Scientist: The target is an HTH arsR-type domain-containing protein from an Omnitrophica bacterium, with this sequence: MKKEVVHLFKALSNPKRLEIIELLLRKKELPLEKISQKIRLSYKSTSKHLLLLESRGIVIRKQKSLRAFYGINEDRKICLVNILEKAKKI

The starting minibinder is: QESLERLIRFAKYGIIAFKEGDDEGKELVIATMEEFFAENPELEKSPEGRRAKRIFEALVRRWRDR

Modelled complex:
Amino acid sequence: MKKEVVHLFKALSNPKRLEIIELLLRKKELPLEKISQKIRLSYKSTSKHLLLLESRGIVIRKQKSLRAFYGINEDRKICLVNILEKAKKI
Amino acid sequence: QESLERLIRFAKYGIIAFKEGDDEGKELVIATMEEFFAENPELEKSPEGRRAKRIFEALVRRWRDR
Repeated sequence: MKKEVVHLFKALSNPKRLEIIELLLRKKELPLEKISQKIRLSYKSTSKHLLLLESRGIVIRKQKSLRAFYGINEDRKICLVNILEKAKKI
Repeated sequence: QESLERLIRFAKYGIIAFKEGDDEGKELVIATMEEFFAENPELEKSPEGRRAKRIFEALVRRWRDR
């Protein structure tokens, strides 16, 4: 928990990664195309951010038929939501 | 603006991470936030941004003085 919160915080330091995390917390899961459109980055740039988030266990990629969908790793969701909710009180 | 609001949110996330991290984690948060403030001086043009920065700096000072 204590080390997890710091690692999650560091993952939010890039503005586009923060935007992706906040989007996926709202929308549960989205295909690459929708994420790219919402954050206004190319497919390539969006994919690179998602790969980094996936490699750190923050985002989970699920192949559904012909499309890949991305969502927040449920094991990290409670800590991420806790950070965001506590920050609202400041 | 929306980008300034995101910067303010990130600063507040840093405050939470500092409070909840262990001593090693607190050092990592300090390094991250110092770079963040240096790279984003427009944060101080906002009362909310200045407040978040002051809160963080006060937490760091108290932790260092313990």

Colleague: Every structure and binding effect we discuss is a computational prediction, not a measurement.

Scientist: What does L28F do in the first round?

Colleague: It is predicted to weaken binding. Leu28, on binder helix 2, rests against target Val6, whereas phenylalanine reaches target Phe9 and Lys10. Binder Tyr13 and Val29 also lose their respective contacts with Phe9 and Val6, so the larger ring may disturb nearby packing.

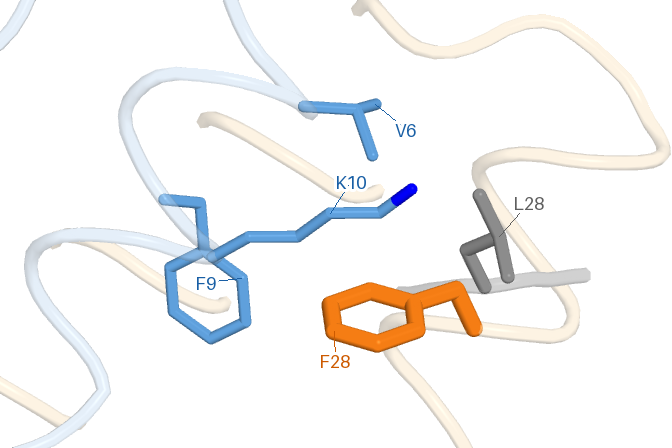
L28F is shown with the old side chain in gray, the new one in orange, and target Val6, Phe9 and Lys10 in blue. In every panel, a dashed line is a polar contact in that particular model; a bond that most other predictions lack is treated as absent in the text.

Scientist: What about A17G, on helix 1?

Colleague: That is expected to reduce affinity sharply. The alanine's methyl group sits against target Phe9, while glycine only grazes target Val5. Losing that hydrophobic contact probably matters, and glycine may also loosen the helix.

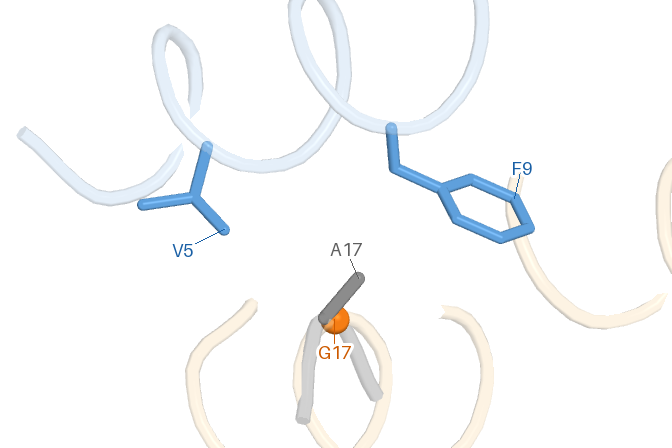
A17G is shown beside target Val5 and Phe9.

Scientist: And K12N, on the same helix?

Colleague: Binding is predicted to weaken greatly. Binder Lys12 lies against target Ala87 and Ile90, which the shorter, polar asparagine may be unable to cover. The variant cannot be placed reliably on the target, so its contacts are unknown.

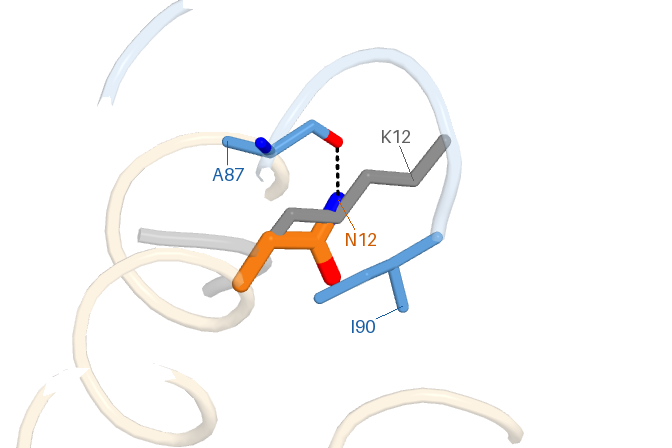
K12N is shown with target Ala87 and Ile90.

Scientist: How do F10K and E24L fare together?

Colleague: The pair is expected to reduce affinity severely, and no dependable arrangement emerges. Binder Phe10, on helix 1, nestles against target Phe9, Leu12 and Ser13, while Glu24, on binder helix 2, only brushes target Lys3. A charge in the largely hydrophobic patch is a plausible cause, but this round cannot separate the replacements.

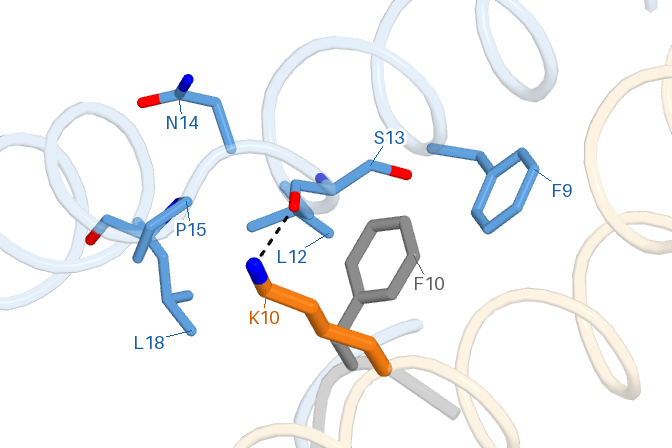
F10K is shown near target Phe9, Leu12, Ser13 and Leu18.

Scientist: What happens with F10N alone?

Colleague: It is predicted to weaken binding markedly. Asparagine hydrogen-bonds to the backbone of target Leu12 and Ser13, but both it and binder Tyr13 are now out of contact with target Phe9. The polar bonds apparently cannot make up for the lost hydrophobic packing.

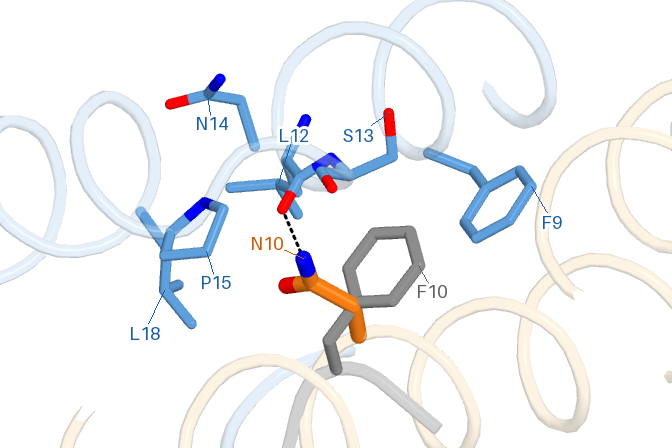
F10N is shown with target Phe9, Leu12 and Ser13.

Scientist: Back at binder position 17, what does A17P do?

Colleague: Expected affinity falls steeply. With no trustworthy placement for the variant, the fate of alanine's contact with target Phe9 is unclear. Proline lacks a backbone amide hydrogen and probably distorts helix 1.

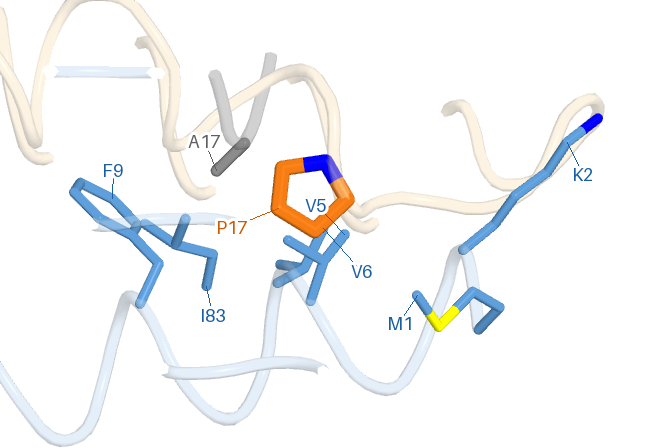
A17P is overlaid on the parent sequence's pose, near target Val5, Val6, Phe9 and Ile83.

Scientist: And A17F combined with E20D?

Colleague: Together they are predicted to weaken binding substantially. The new ring reaches beyond target Phe9 to Val5, Leu8, Leu12 and Ile83, and binder Asp20 preserves the salt bridge to target Lys86. However, binder Tyr13 loses target Phe9 and Leu12, and binder Arg6 loses target Leu18. The ring may wedge helix 1 away, though the shorter acid could also contribute.

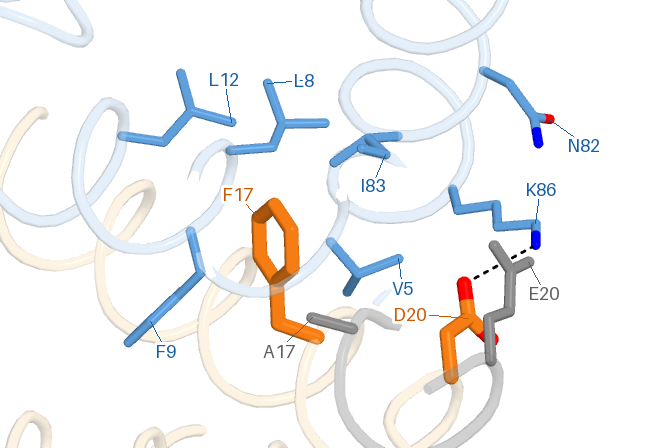
A17F and E20D are shown among target Val5, Phe9, Ile83 and Lys86.

Scientist: What comes of R9K with Y13L, both on helix 1?

Colleague: Predicted affinity is about unchanged, so the starting design remains the parent sequence. Binder Lys9 keeps the salt bridge to target Glu22 and adds contact with Leu18. Binder Leu13 gives up tyrosine's hydrogen bond to Glu22 and its contact with target Leu12, but still meets Phe9, Leu18, Ile83, Leu84 and Ala87. Preserving most of that packing may be enough.

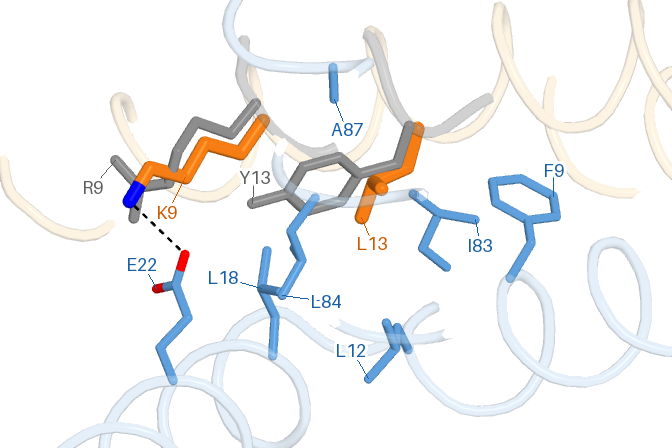
R9K and Y13L are shown with target Phe9, Leu18, Glu22 and Ile83.

Scientist: How about I16V, further along that helix?

Colleague: It is expected to enhance affinity, and it joins the parent sequence. Isoleucine touches target Lys86, Ala87 and Ile90, while valine trades Ile90 for Ile83. The smaller branched side chain may sit more comfortably against this target helix, even though binder Glu2 now comes near the like-charged target Glu19.

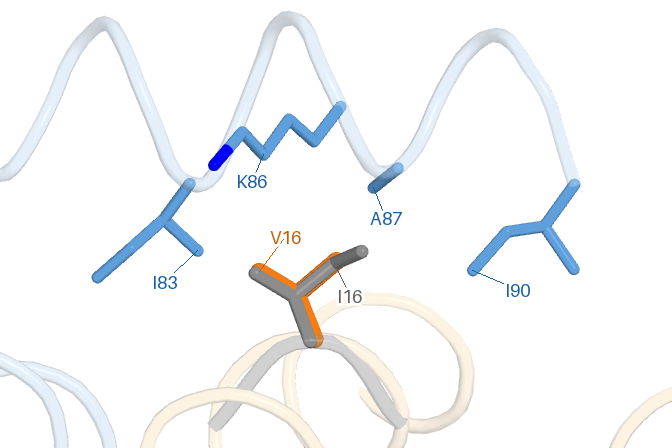
I16V is shown against target Ile83, Lys86, Ala87 and Ile90.

Scientist: What does R6A do on that background?

Colleague: This replacement is predicted to weaken binding considerably. In the parent sequence, Arg6 on helix 1 lies along target Leu18 and Glu19 and forms salt bridges with Glu19 and Glu22. Alanine scarcely reaches target Pro15 and Leu18, so it probably suffers from losing packing and charge pairing at once.

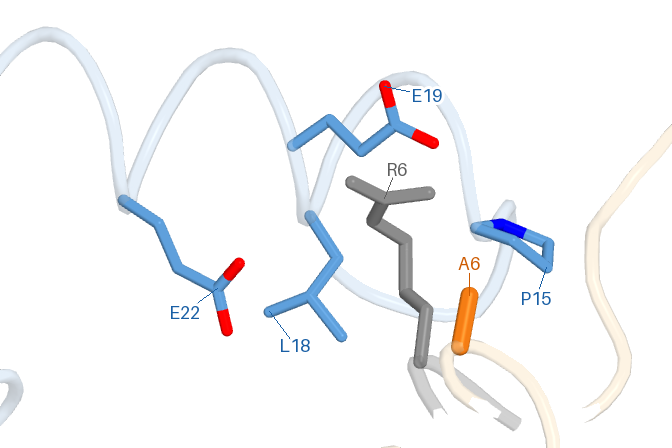
R6A is shown near target Pro15, Leu18, Glu19 and Glu22.

Scientist: And F10I?

Colleague: Binding is predicted to strengthen, so Ile10 is carried forward with Val16. Its contacts shift from target Phe9, Leu12 and Ser13 to Ser13, Pro15 and Leu18. Unlike lysine or asparagine, isoleucine keeps the position hydrophobic, and its shape may suit this neighboring surface. The gain comes despite lost hydrogen bonds from binder Tyr13 and Glu20 to target Glu22 and Asn82, respectively.

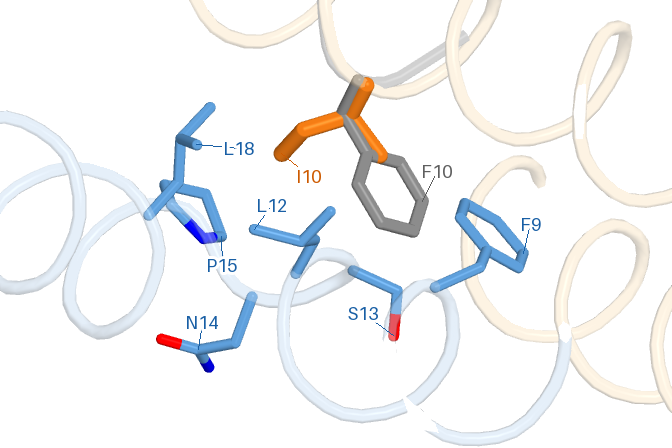
F10I is shown with target Phe9, Ser13, Pro15 and Leu18.

Scientist: What about D22N, in the binder's loop, with F36Y on helix 2?

Colleague: They are expected to reduce affinity greatly. Position 22 merely skims target Lys2 before and Lys3 after, and either ring at 36 hardly reaches target Ser13. Binder Glu24 does lose its salt bridge to Lys3, but the contacts do little to explain so large an effect.

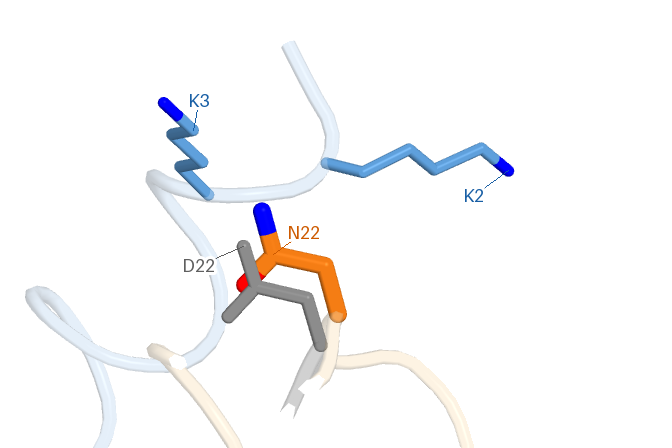
D22N is shown beside target Lys2 and Lys3.

Scientist: How does T32H fare?

Colleague: Much weaker binding is predicted. Thr32, on binder helix 2, presses against target Phe9. Histidine may be too bulky there, although the variant has no reliable bound structure to support that idea.

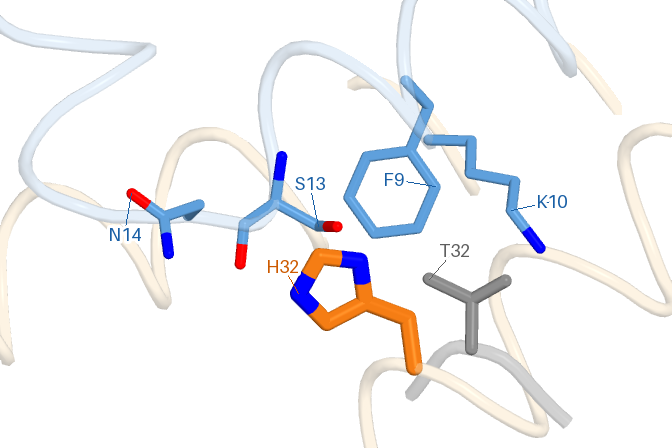
T32H is overlaid on the parent sequence's pose, near target Phe9, Lys10, Ser13 and Asn14.

Scientist: What happens when Y13L is paired with L28E?

Colleague: The combination is expected to enhance affinity, and both replacements enter the parent sequence. Binder Leu13 keeps all of tyrosine's packing partners except target Leu12. Binder Glu28 exchanges leucine's contact with target Val6 for a salt bridge to Lys10. That charge pair is a plausible source of the gain, but neither replacement is examined alone.

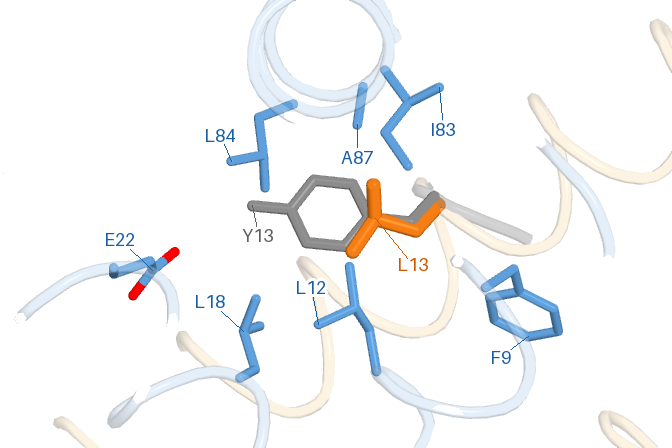
Y13L is shown among target Phe9, Leu12, Leu18, Ile83, Leu84 and Ala87.

Scientist: What does R6L do?

Colleague: It leaves expected affinity about level and is not kept. Leucine loses arginine's salt bridges to target Glu19 and Glu22 but lies against the same Pro15, Leu18 and Glu19. Taken with alanine's result, this suggests that covering the surface matters more than carrying a charge.

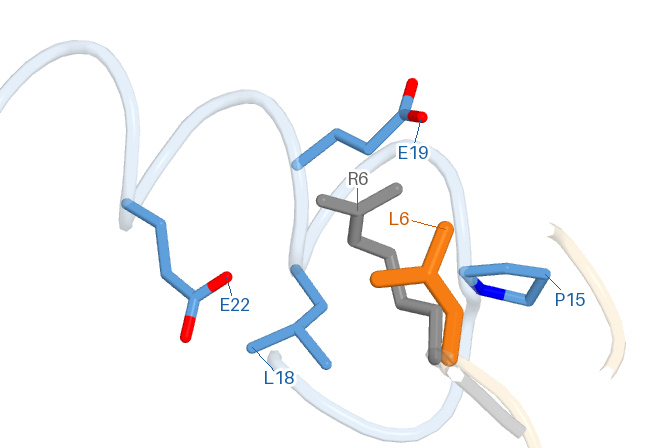
R6L is shown with target Pro15, Leu18, Glu19 and Glu22.

Scientist: And R6K?

Colleague: Predicted binding is essentially unchanged, so Arg6 stays. Lysine touches target Pro15 and Glu19 without either salt bridge, and both it and binder Leu13 lose contact with target Leu18. Its long chain presumably still covers enough surface.

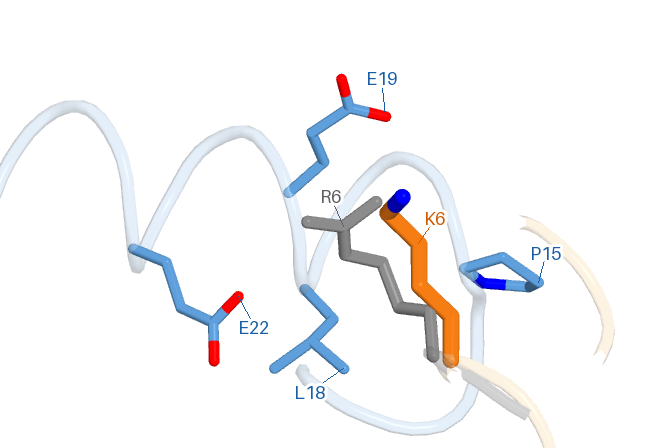
R6K is shown beside target Pro15, Leu18, Glu19 and Glu22.

Scientist: How do E24K and V29L fare, on helix 2?

Colleague: They are predicted to weaken binding and are not kept. Binder Glu24 forms a salt bridge with target Lys3, whereas lysine finds no lasting partner and may be repelled. Binder Leu29 meets target Val6 and Phe9 as valine does, and binder Ile10 gains contact with Phe9. The charge reversal is a likely cause, though leucine's added bulk cannot be excluded.

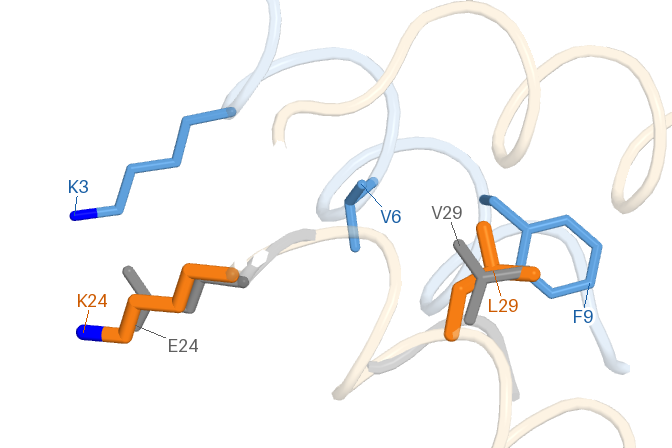
E24K and V29L are shown with target Lys3, Val6 and Phe9.

Scientist: Which design comes out best overall?

Colleague: The one carrying F10I, Y13L, I16V and L28E. It is predicted to bind far more strongly than the starting design, with a confidently modelled interface. Its sequence is: QESLERLIRIAKLGIVAFKEGDDEGKEEVIATMEEFFAENPELEKSPEGRRAKRIFEALVRRWRDR

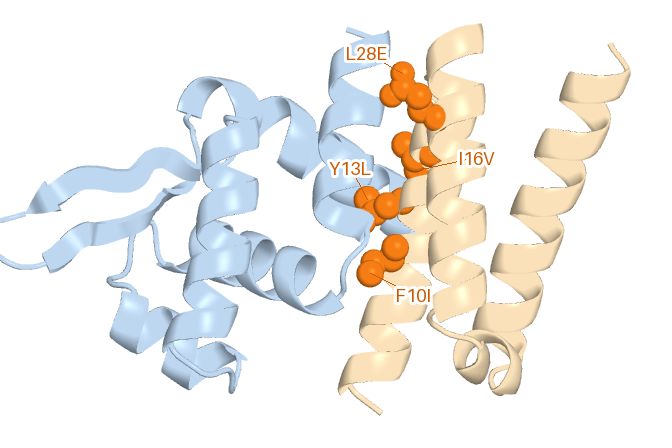
The whole final complex is shown with the target in pale blue, the binder in pale orange, and the side chains that differ from the start as orange spheres.

Scientist: So what does this target want from a binder?

Colleague: The predictions favor a hydrophobic center of moderately sized side chains. Binder Ile10 lies by target Ser13 and Pro15, Leu13 spans target Phe9, Leu18 and Ile83, and Val16 sits against target Ile83, Lys86 and Ala87. Binder Ala17, Val29, Thr32 and Met33 surround Phe9. Binder position 6 needs reach, which arginine, leucine or lysine supplies, and position 12 prefers lysine to asparagine.

Around that center, the favored design pairs opposite charges: binder Arg9 with target Glu22, Glu20 with target Lys86, Asp22 and Glu24 with target Lys3, and Glu28 with target Lys10. The predictions argue against alanine at binder position 6, polar residues at 10, glycine or proline at 17, phenylalanine at 28 and histidine at 32. Less certainly, because the evidence comes from paired replacements, they also discourage a large ring at 17 and removing the acids at 22 and 24.